Nanobody recognition of a plant LYR motif protein

The target, an LYR motif-containing protein from seed plants: MVKGLVWATAEDLARNRPAILSLYRQILRCLNSPKLPLTLAARLAKKGEARAIFLLASEERSLHNIADLMDAGEYTISLLQKGEVP

The starting nanobody: QVQLVESGGGLVQAGGSLRLSCAASGSISRYNRMGWYRQAPGKERELVAAIRRYGFINYADSVKGRFTISRDNAKNTVYLQMNSLKPEDTAVYYCNFRIRSPDDDGDDYEDYWGKGTPVTVSS

The two are predicted to dock like this:
């Protein structure tokens, strides 16, 4: 296996789809929090950025790249829960 | 710090099963990933299976369908159920926890490793 390039199979994607979708929903839920110092316009823009990233992830073929995106998402949730905007 | 203790390795006939366990002592509340790596003599250490905190799971191609990673967060323990074992699975299996730095700046991880548990699969 070439390091850093692990091609995702249909089974890999099916196995991990619930975790990916749950992370996406949690990010959107966090962006709606009144704790965040965001205007409505900035909030909508951040939601659009999140949607774009997860749409790109849906076309990703590398398990390592998918895992990297998920790790970044988990970190983003931790910041949003503290009231910080990345 | 965090210490990892593996158990469950040993000698088994081809076609058999083993279940590895790895228990962490210390604080793992900020863990990102739990996993298993293996190293056969004369070969490089390779990933076998990993599970992210949010449930994302990776398997090496050579073990898909035969090995299952699972965890018990209440016990700070990760498991590897190894079925349909082959002689090619013979290796020392290492537990790995990756934990995010406590200062929370988001770009630091610390990797913790067990001492390894030998698995020998005889033909």
């Amino acid at each position: 296996m070439v390091k850093g390039l692990v091609w995702a199979t249909a089974e890999d994607l099916a196995r991990n789809r619930p975790a990916i979708l749950s992370l996406y929903r949690q990010i959107l839920r966090c962006l709606n929090s009144p704790k965040l110092p965001l205007t409505l316009a900035a909030r909508l823009a951040k939601k659009g950025e999140a949607r774009a990233i997860f749409l790109l992830a849906s076309e990703e073929r590398s398990l390592h790249n998918i895992a990297d995106l998920m790790d970044a998402g988990e970190y983003t949730i931790s910041l949003l829960q503290k009231g910080e905007v990345p | 710090q965090v210490q990892l203790v593996e158990s469950g390795g040993g000698l088994v006939q081809a076609g058999g099963s083993l279940r590895l366990s790895c228990a962490a002592s210390g604080s793992i509340s900020r863990y990102n990933r739990m996993g298993w790596y293996r190293q056969a003599p004369g070969k490089e250490r390779e990933l076998v299976a990993a599970i992210r905190r949010y449930g994302f799971i990776n398997y090496a191609d050579s073990v898909k369908g035969r090995f299952t990673i699972s965890r018990d967060n209440a016990k700070n323990t990760v498991y590897l159920q190894m079925n349909s074992l082959k002689p090619e699975d013979t290796a020392v299996y290492y537990c790995n926890f990756r934990i995010r730095s406590p200062d929370d700046d988001g770009d630091d991880y610390e990797d913790y490793w067990g001492k390894g548990t030998p698995v020998t699969v005889s033909s």

The site was largely helical, spanning target residues D12 to Q26 and L63 to Q81. It combined a hydrophobic patch (I20, L23, L63, I66, A67, M70) with acidic D68, D71 and E74 and aromatic Y75. Numbering is sequential along each chain, not by an antibody scheme.

Nothing was measured, and all structures and binding outcomes are computed predictions. Each round mutated the nanobody's working design, the best so far, and its mutations were kept only if the variant outperformed that design.

1. The first round combined Y54L, Y59Q and R100Y, whose original residues lay against target E74, R15 and Y75, respectively. The variant outperformed the start in silico and became the working design. L54 reached L23 and M70, Y100 rested on D71, A72 and Y75, and Q59 held no lasting contact. Better nonpolar packing probably outweighed the loss at R15, though no mutation was isolated.

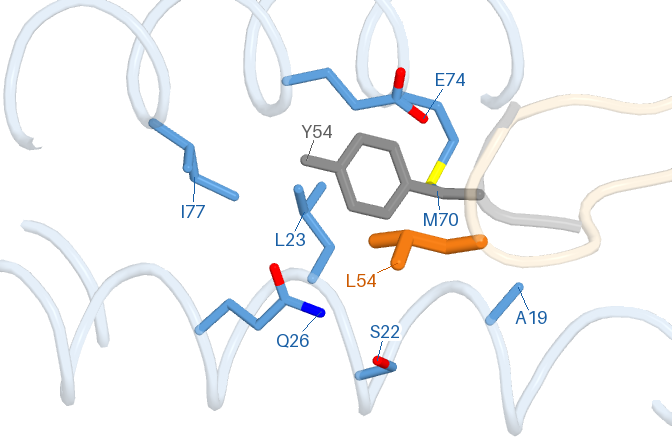
Y54L near target L23, M70 and E74, with the old side chain gray, the new one orange and target residues blue. Each close-up shows one of several predicted models, with close polar atoms joined by dashes; the text follows the consensus of the predictions, so the two can differ.

2. F56N changed a ring seated among target N16, I20, L63, I66, A67 and M70, while P102G changed a proline touching Y75. In silico, the pair underperformed by a wide margin. No reliable binding mode emerged, plausibly because a small polar amide could not fill the hydrophobic patch.

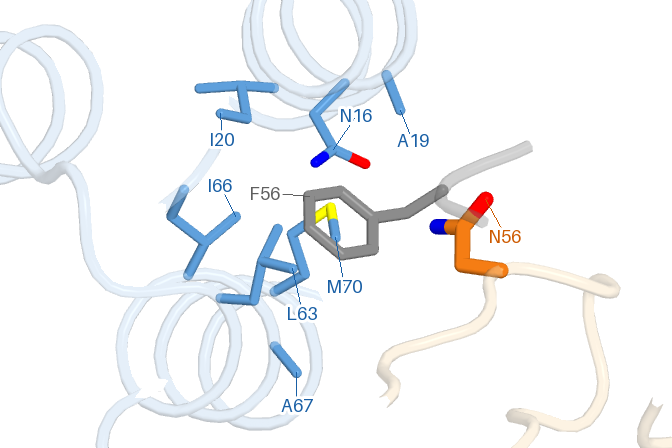
F56N beside target I20, L63, I66 and M70.

3. Next came L54S, I57V and N58L. L54 had touched target L23 and M70, the backbone of I57 hydrogen-bonded to N16, and N58 grazed L63 and A67. This set greatly underperformed in silico, and its placement was uncertain. Valine preserves the backbone, so the lost leucine packing was a likelier cause than I57V.

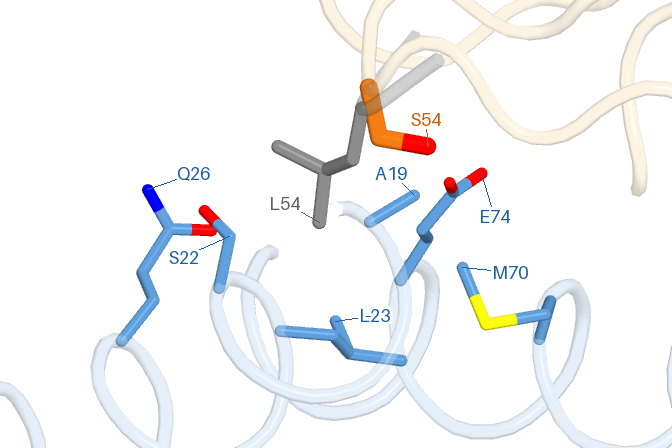
L54S near target L23 and M70.

4. F56K and P102E put charges in place of the ring on the target's hydrophobic patch and the proline on Y75. The result was severe underperformance in silico. No dependable complex was predicted, perhaps reflecting the cost of burying lysine's charge.

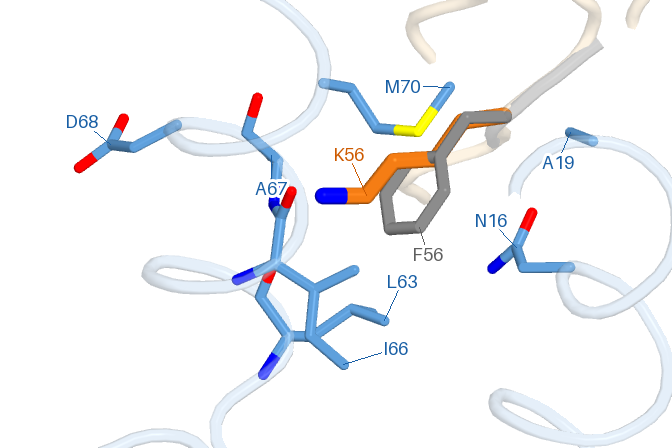
F56K, laid onto the earlier design's pose, beside target L63, I66 and M70.

5. R30Y, L54H and F56L replaced a marginal contact with target Q81 and both side chains touching M70. The variant underperformed heavily in silico and could not be placed with confidence. Leucine may have been too small to stand in for the ring, although polar H54 could also have contributed.

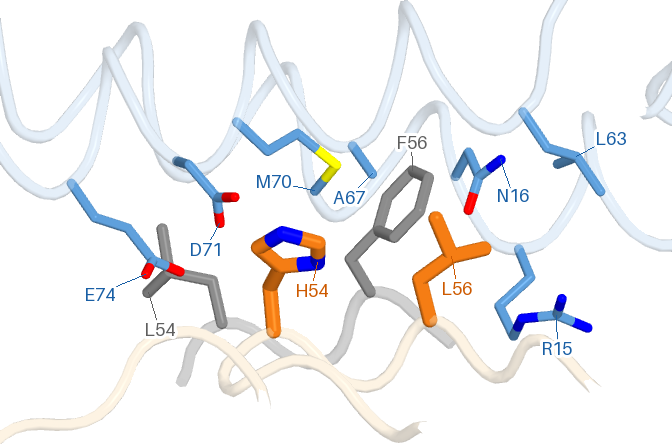
F56L and L54H near target L63, A67, M70 and E74.

6. F56V came with Y100T and Y109F. F56 had covered the hydrophobic patch, Y100 had met target D71, A72 and Y75, and Y109 hydrogen-bonded to D71. Together they underperformed sharply in silico, leaving the binding mode unresolved. Losing two rings and the Y109 hydroxyl presumably removed too much of the interface.

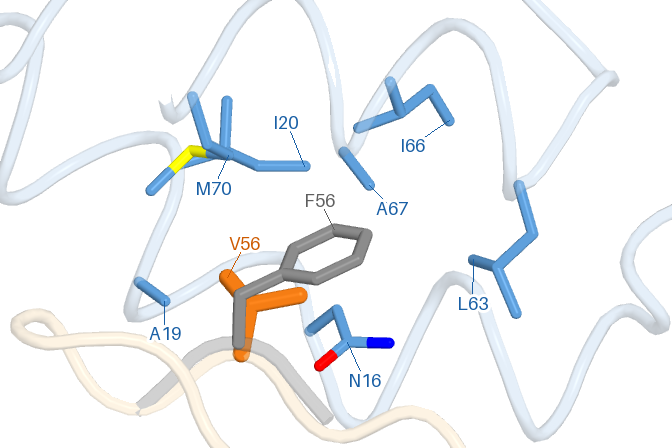
F56V, laid onto the earlier design's pose, near target I20, L63 and M70.

7. L54Y and Y100R restored starting residues at the contacts with target L23, M70 and Y75, while N58D altered a residue skimming L63 and A67. In silico, this combination underperformed markedly and gave no trustworthy pose. Undoing the earlier packing may have contributed, but the contacts did not explain so large a fall, since the start also had Y54 and R100.

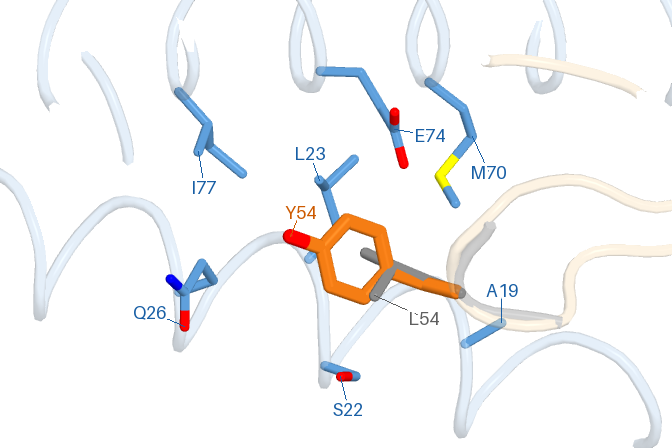
L54Y near target L23, M70 and E74.

8. Q59E, P102I and Y109H changed an unengaged glutamine, the proline on target Y75 and the tyrosine bonded to D71. Steep underperformance in silico followed, with no settled placement. Histidine may have been too short to reach D71, or CDR3 may have needed proline's rigidity.

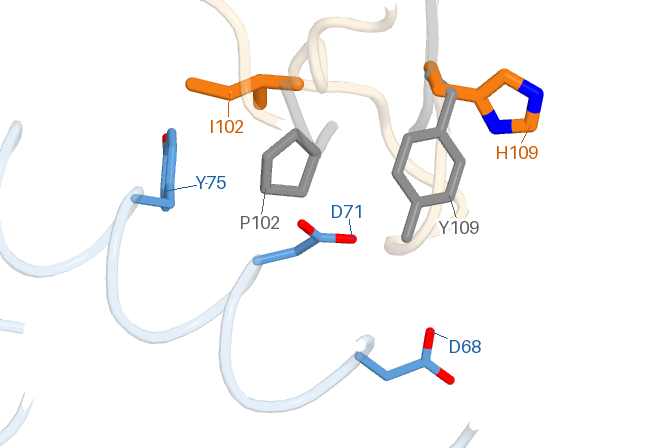
P102I and Y109H, laid onto the earlier design's pose, near target D68, D71 and Y75.

9. R53K and I57V were conservative changes at a faint contact with target E74 and the backbone bond to N16, while Y100V replaced the ring on D71, A72 and Y75. The variant underperformed in silico. K53 and V57 kept their contacts, but V100 only brushed Y75, and the nanobody lost hydrogen bonds from N32 to E74 and Y109 to D71. The missing ring was the likeliest cause.

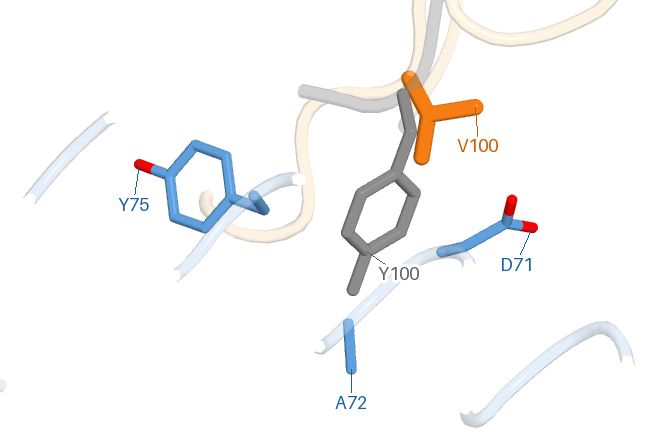
Y100V beside target D71, A72 and Y75.

10. R52T replaced an arginine that touched target A67 and formed a salt bridge with D71, and N58L replaced the asparagine skimming L63 and A67. This pair outperformed the working design in silico and was carried forward. T52 lay against A67 and M70, and L58 against L63 and H64. Nanobody R33 gained a salt bridge with D68, which, with the added packing, may have offset the lost one.

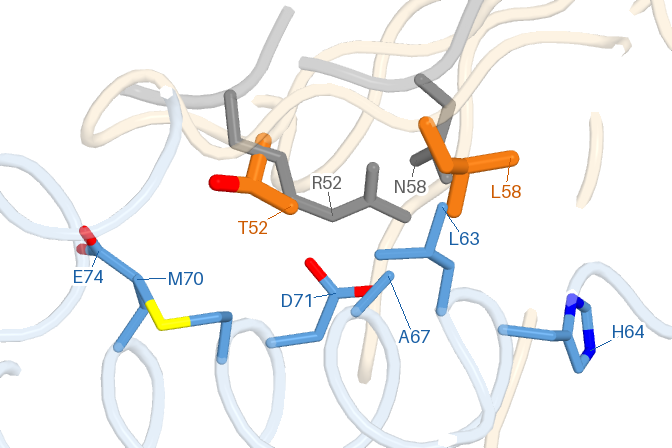
R52T and N58L near target L63, H64, A67, M70 and D71.

11. L58D changed the leucine on target L63 and H64, while D105G and D107G removed CDR3 aspartates with no persistent contact. In silico the variant outperformed the working design, and replaced it. D58 kept the packing and added a hydrogen bond to H64, while neither glycine engaged the target. That bond may have helped, as may less negative charge in a loop near the acidic helix.

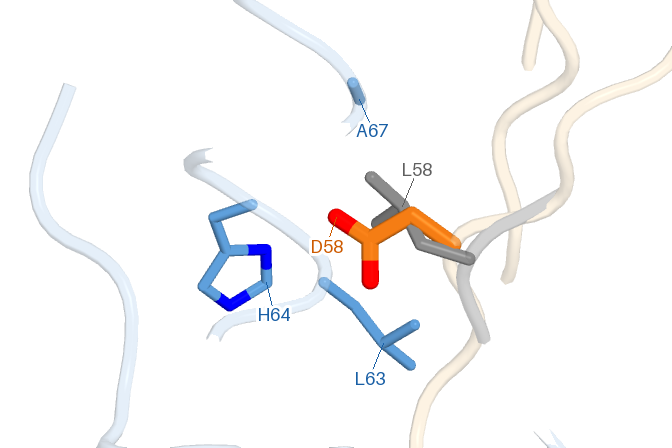
L58D beside target L63, H64 and A67.

12. R30K, L54S and R98H followed. By now R30 hydrogen-bonded to target Q26 and Q81, formed a salt bridge with E74 and lay along I77 and S78. L54 touched S22, L23, Q26 and E74, and R98 had no stable partner. The trio underperformed by far in silico. K30 and H98 merely grazed Q81 and D71, respectively, and S54 traded its packing for hydrogen bonds to E74. These apparently could not replace the arginine's network and the leucine's bulk.

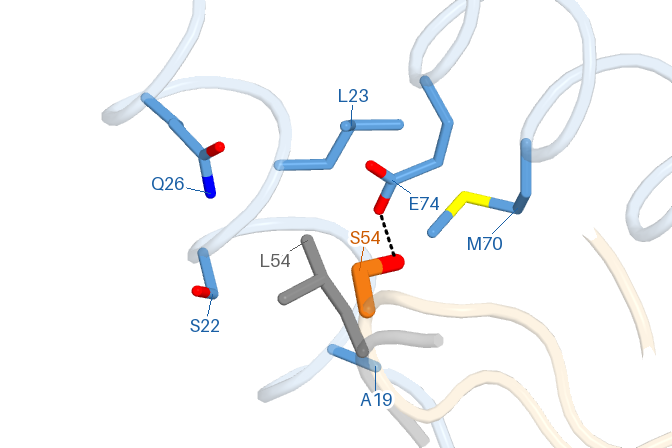
L54S near target S22, L23, Q26 and E74.

13. Y31S, I57L and P102R altered a ring on target E74, Y75 and S78, the residue whose backbone bound N16, and the proline on Y75. The variant roughly matched the working design in silico and was not kept. Of those contacts, only S78 was lost, suggesting tolerant positions and arguing against a strict need for proline.

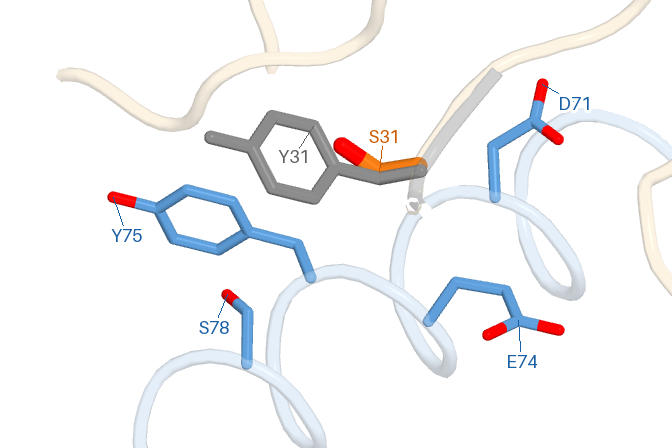
Y31S beside target E74, Y75 and S78.

14. R33P, G55H and D58W were made together. R33 had formed salt bridges with target D68 and D71 and a hydrogen bond to the A67 backbone, G55 sat lightly by N16 and A19, and D58 bound H64. The design underperformed drastically in silico, without a credible pose. Proline could supply none of arginine's polar bonds, and the two bulky additions may have crowded the interface.

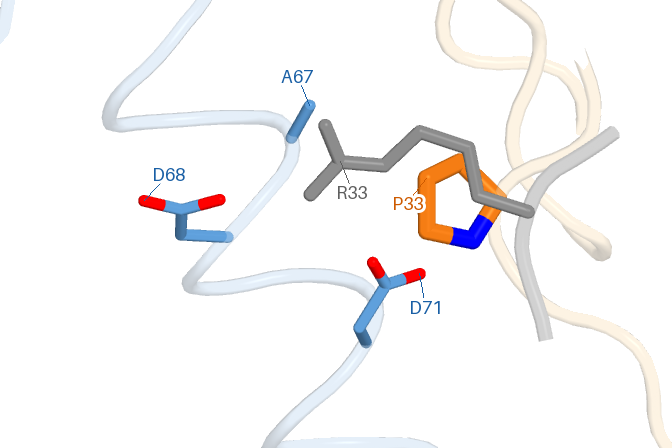
R33P, laid onto the earlier design's pose, near target A67, D68 and D71.

15. L54I, Y100K and P102I changed the leucine by target L23 and Q26 and two CDR3 residues on Y75. In silico, they underperformed by a large margin, and the complex was poorly defined. Loss of the Y100 ring was again a plausible cause, though either isoleucine's branched shape may also have fitted poorly.

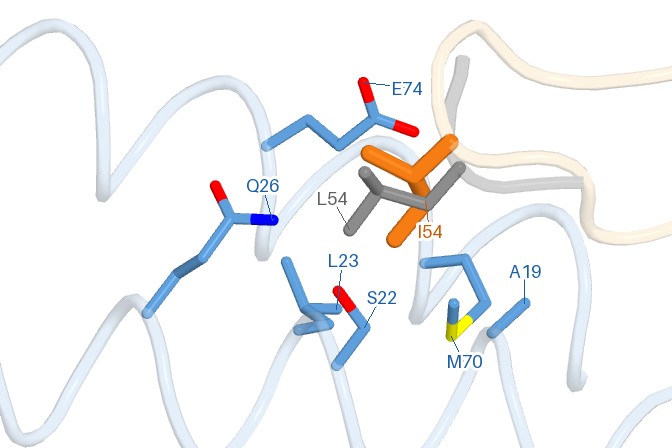
L54I near target S22, L23, Q26 and E74.

16. Y31F, D58L and Y109V altered the ring on target E74, Y75 and S78, the hydrogen bond to H64, and a tyrosine now bonded to D68 and touching D71. The variant underperformed in silico. F31 and V109 disengaged, while L58 touched L63, H64 and A67 without the hydrogen bond. New CDR2 bonds to E74 apparently did not compensate.

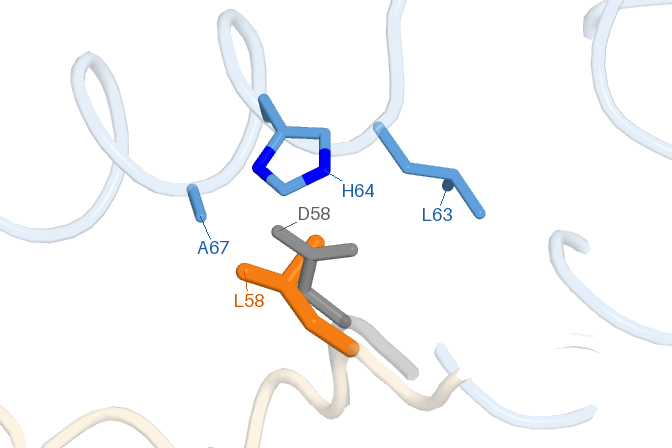
D58L beside target L63, H64 and A67.

The best design came from round 11 and carried R52T, Y54L, N58D, Y59Q, R100Y, D105G and D107G. It far outperformed the start in silico, with moderate confidence in its predicted interface.

Its sequence: QVQLVESGGGLVQAGGSLRLSCAASGSISRYNRMGWYRQAPGKERELVAAITRLGFIDQADSVKGRFTISRDNAKNTVYLQMNSLKPEDTAVYYCNFRIYSPDDGGGDYEDYWGKGTPVTVSS

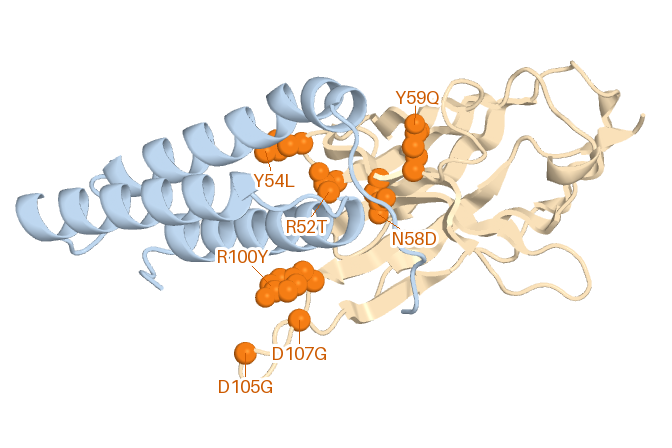
The final complex, with the target pale blue, the nanobody pale orange and side chains differing from the start as orange spheres.

The predictions favored a hydrophobic core in the nanobody's CDR2: F56 on the target patch around I20, L63 and M70, L54 by L23, and compact T52 over A67. They also favored aromatic Y100 against target Y75. Around these, nanobody R30, R33 and R53 paired with the acidic helix, Y109 donated a hydrogen bond to D68, and D58 bonded to H64. Nanobody positions 31, 57 and 102 accepted some substitutions.

The predictions disfavored variants that shrank or charged position 56, replaced L54, Y100 or Y109, or removed R30 or R33. Because mutations always came in groups, each preference remains an inference.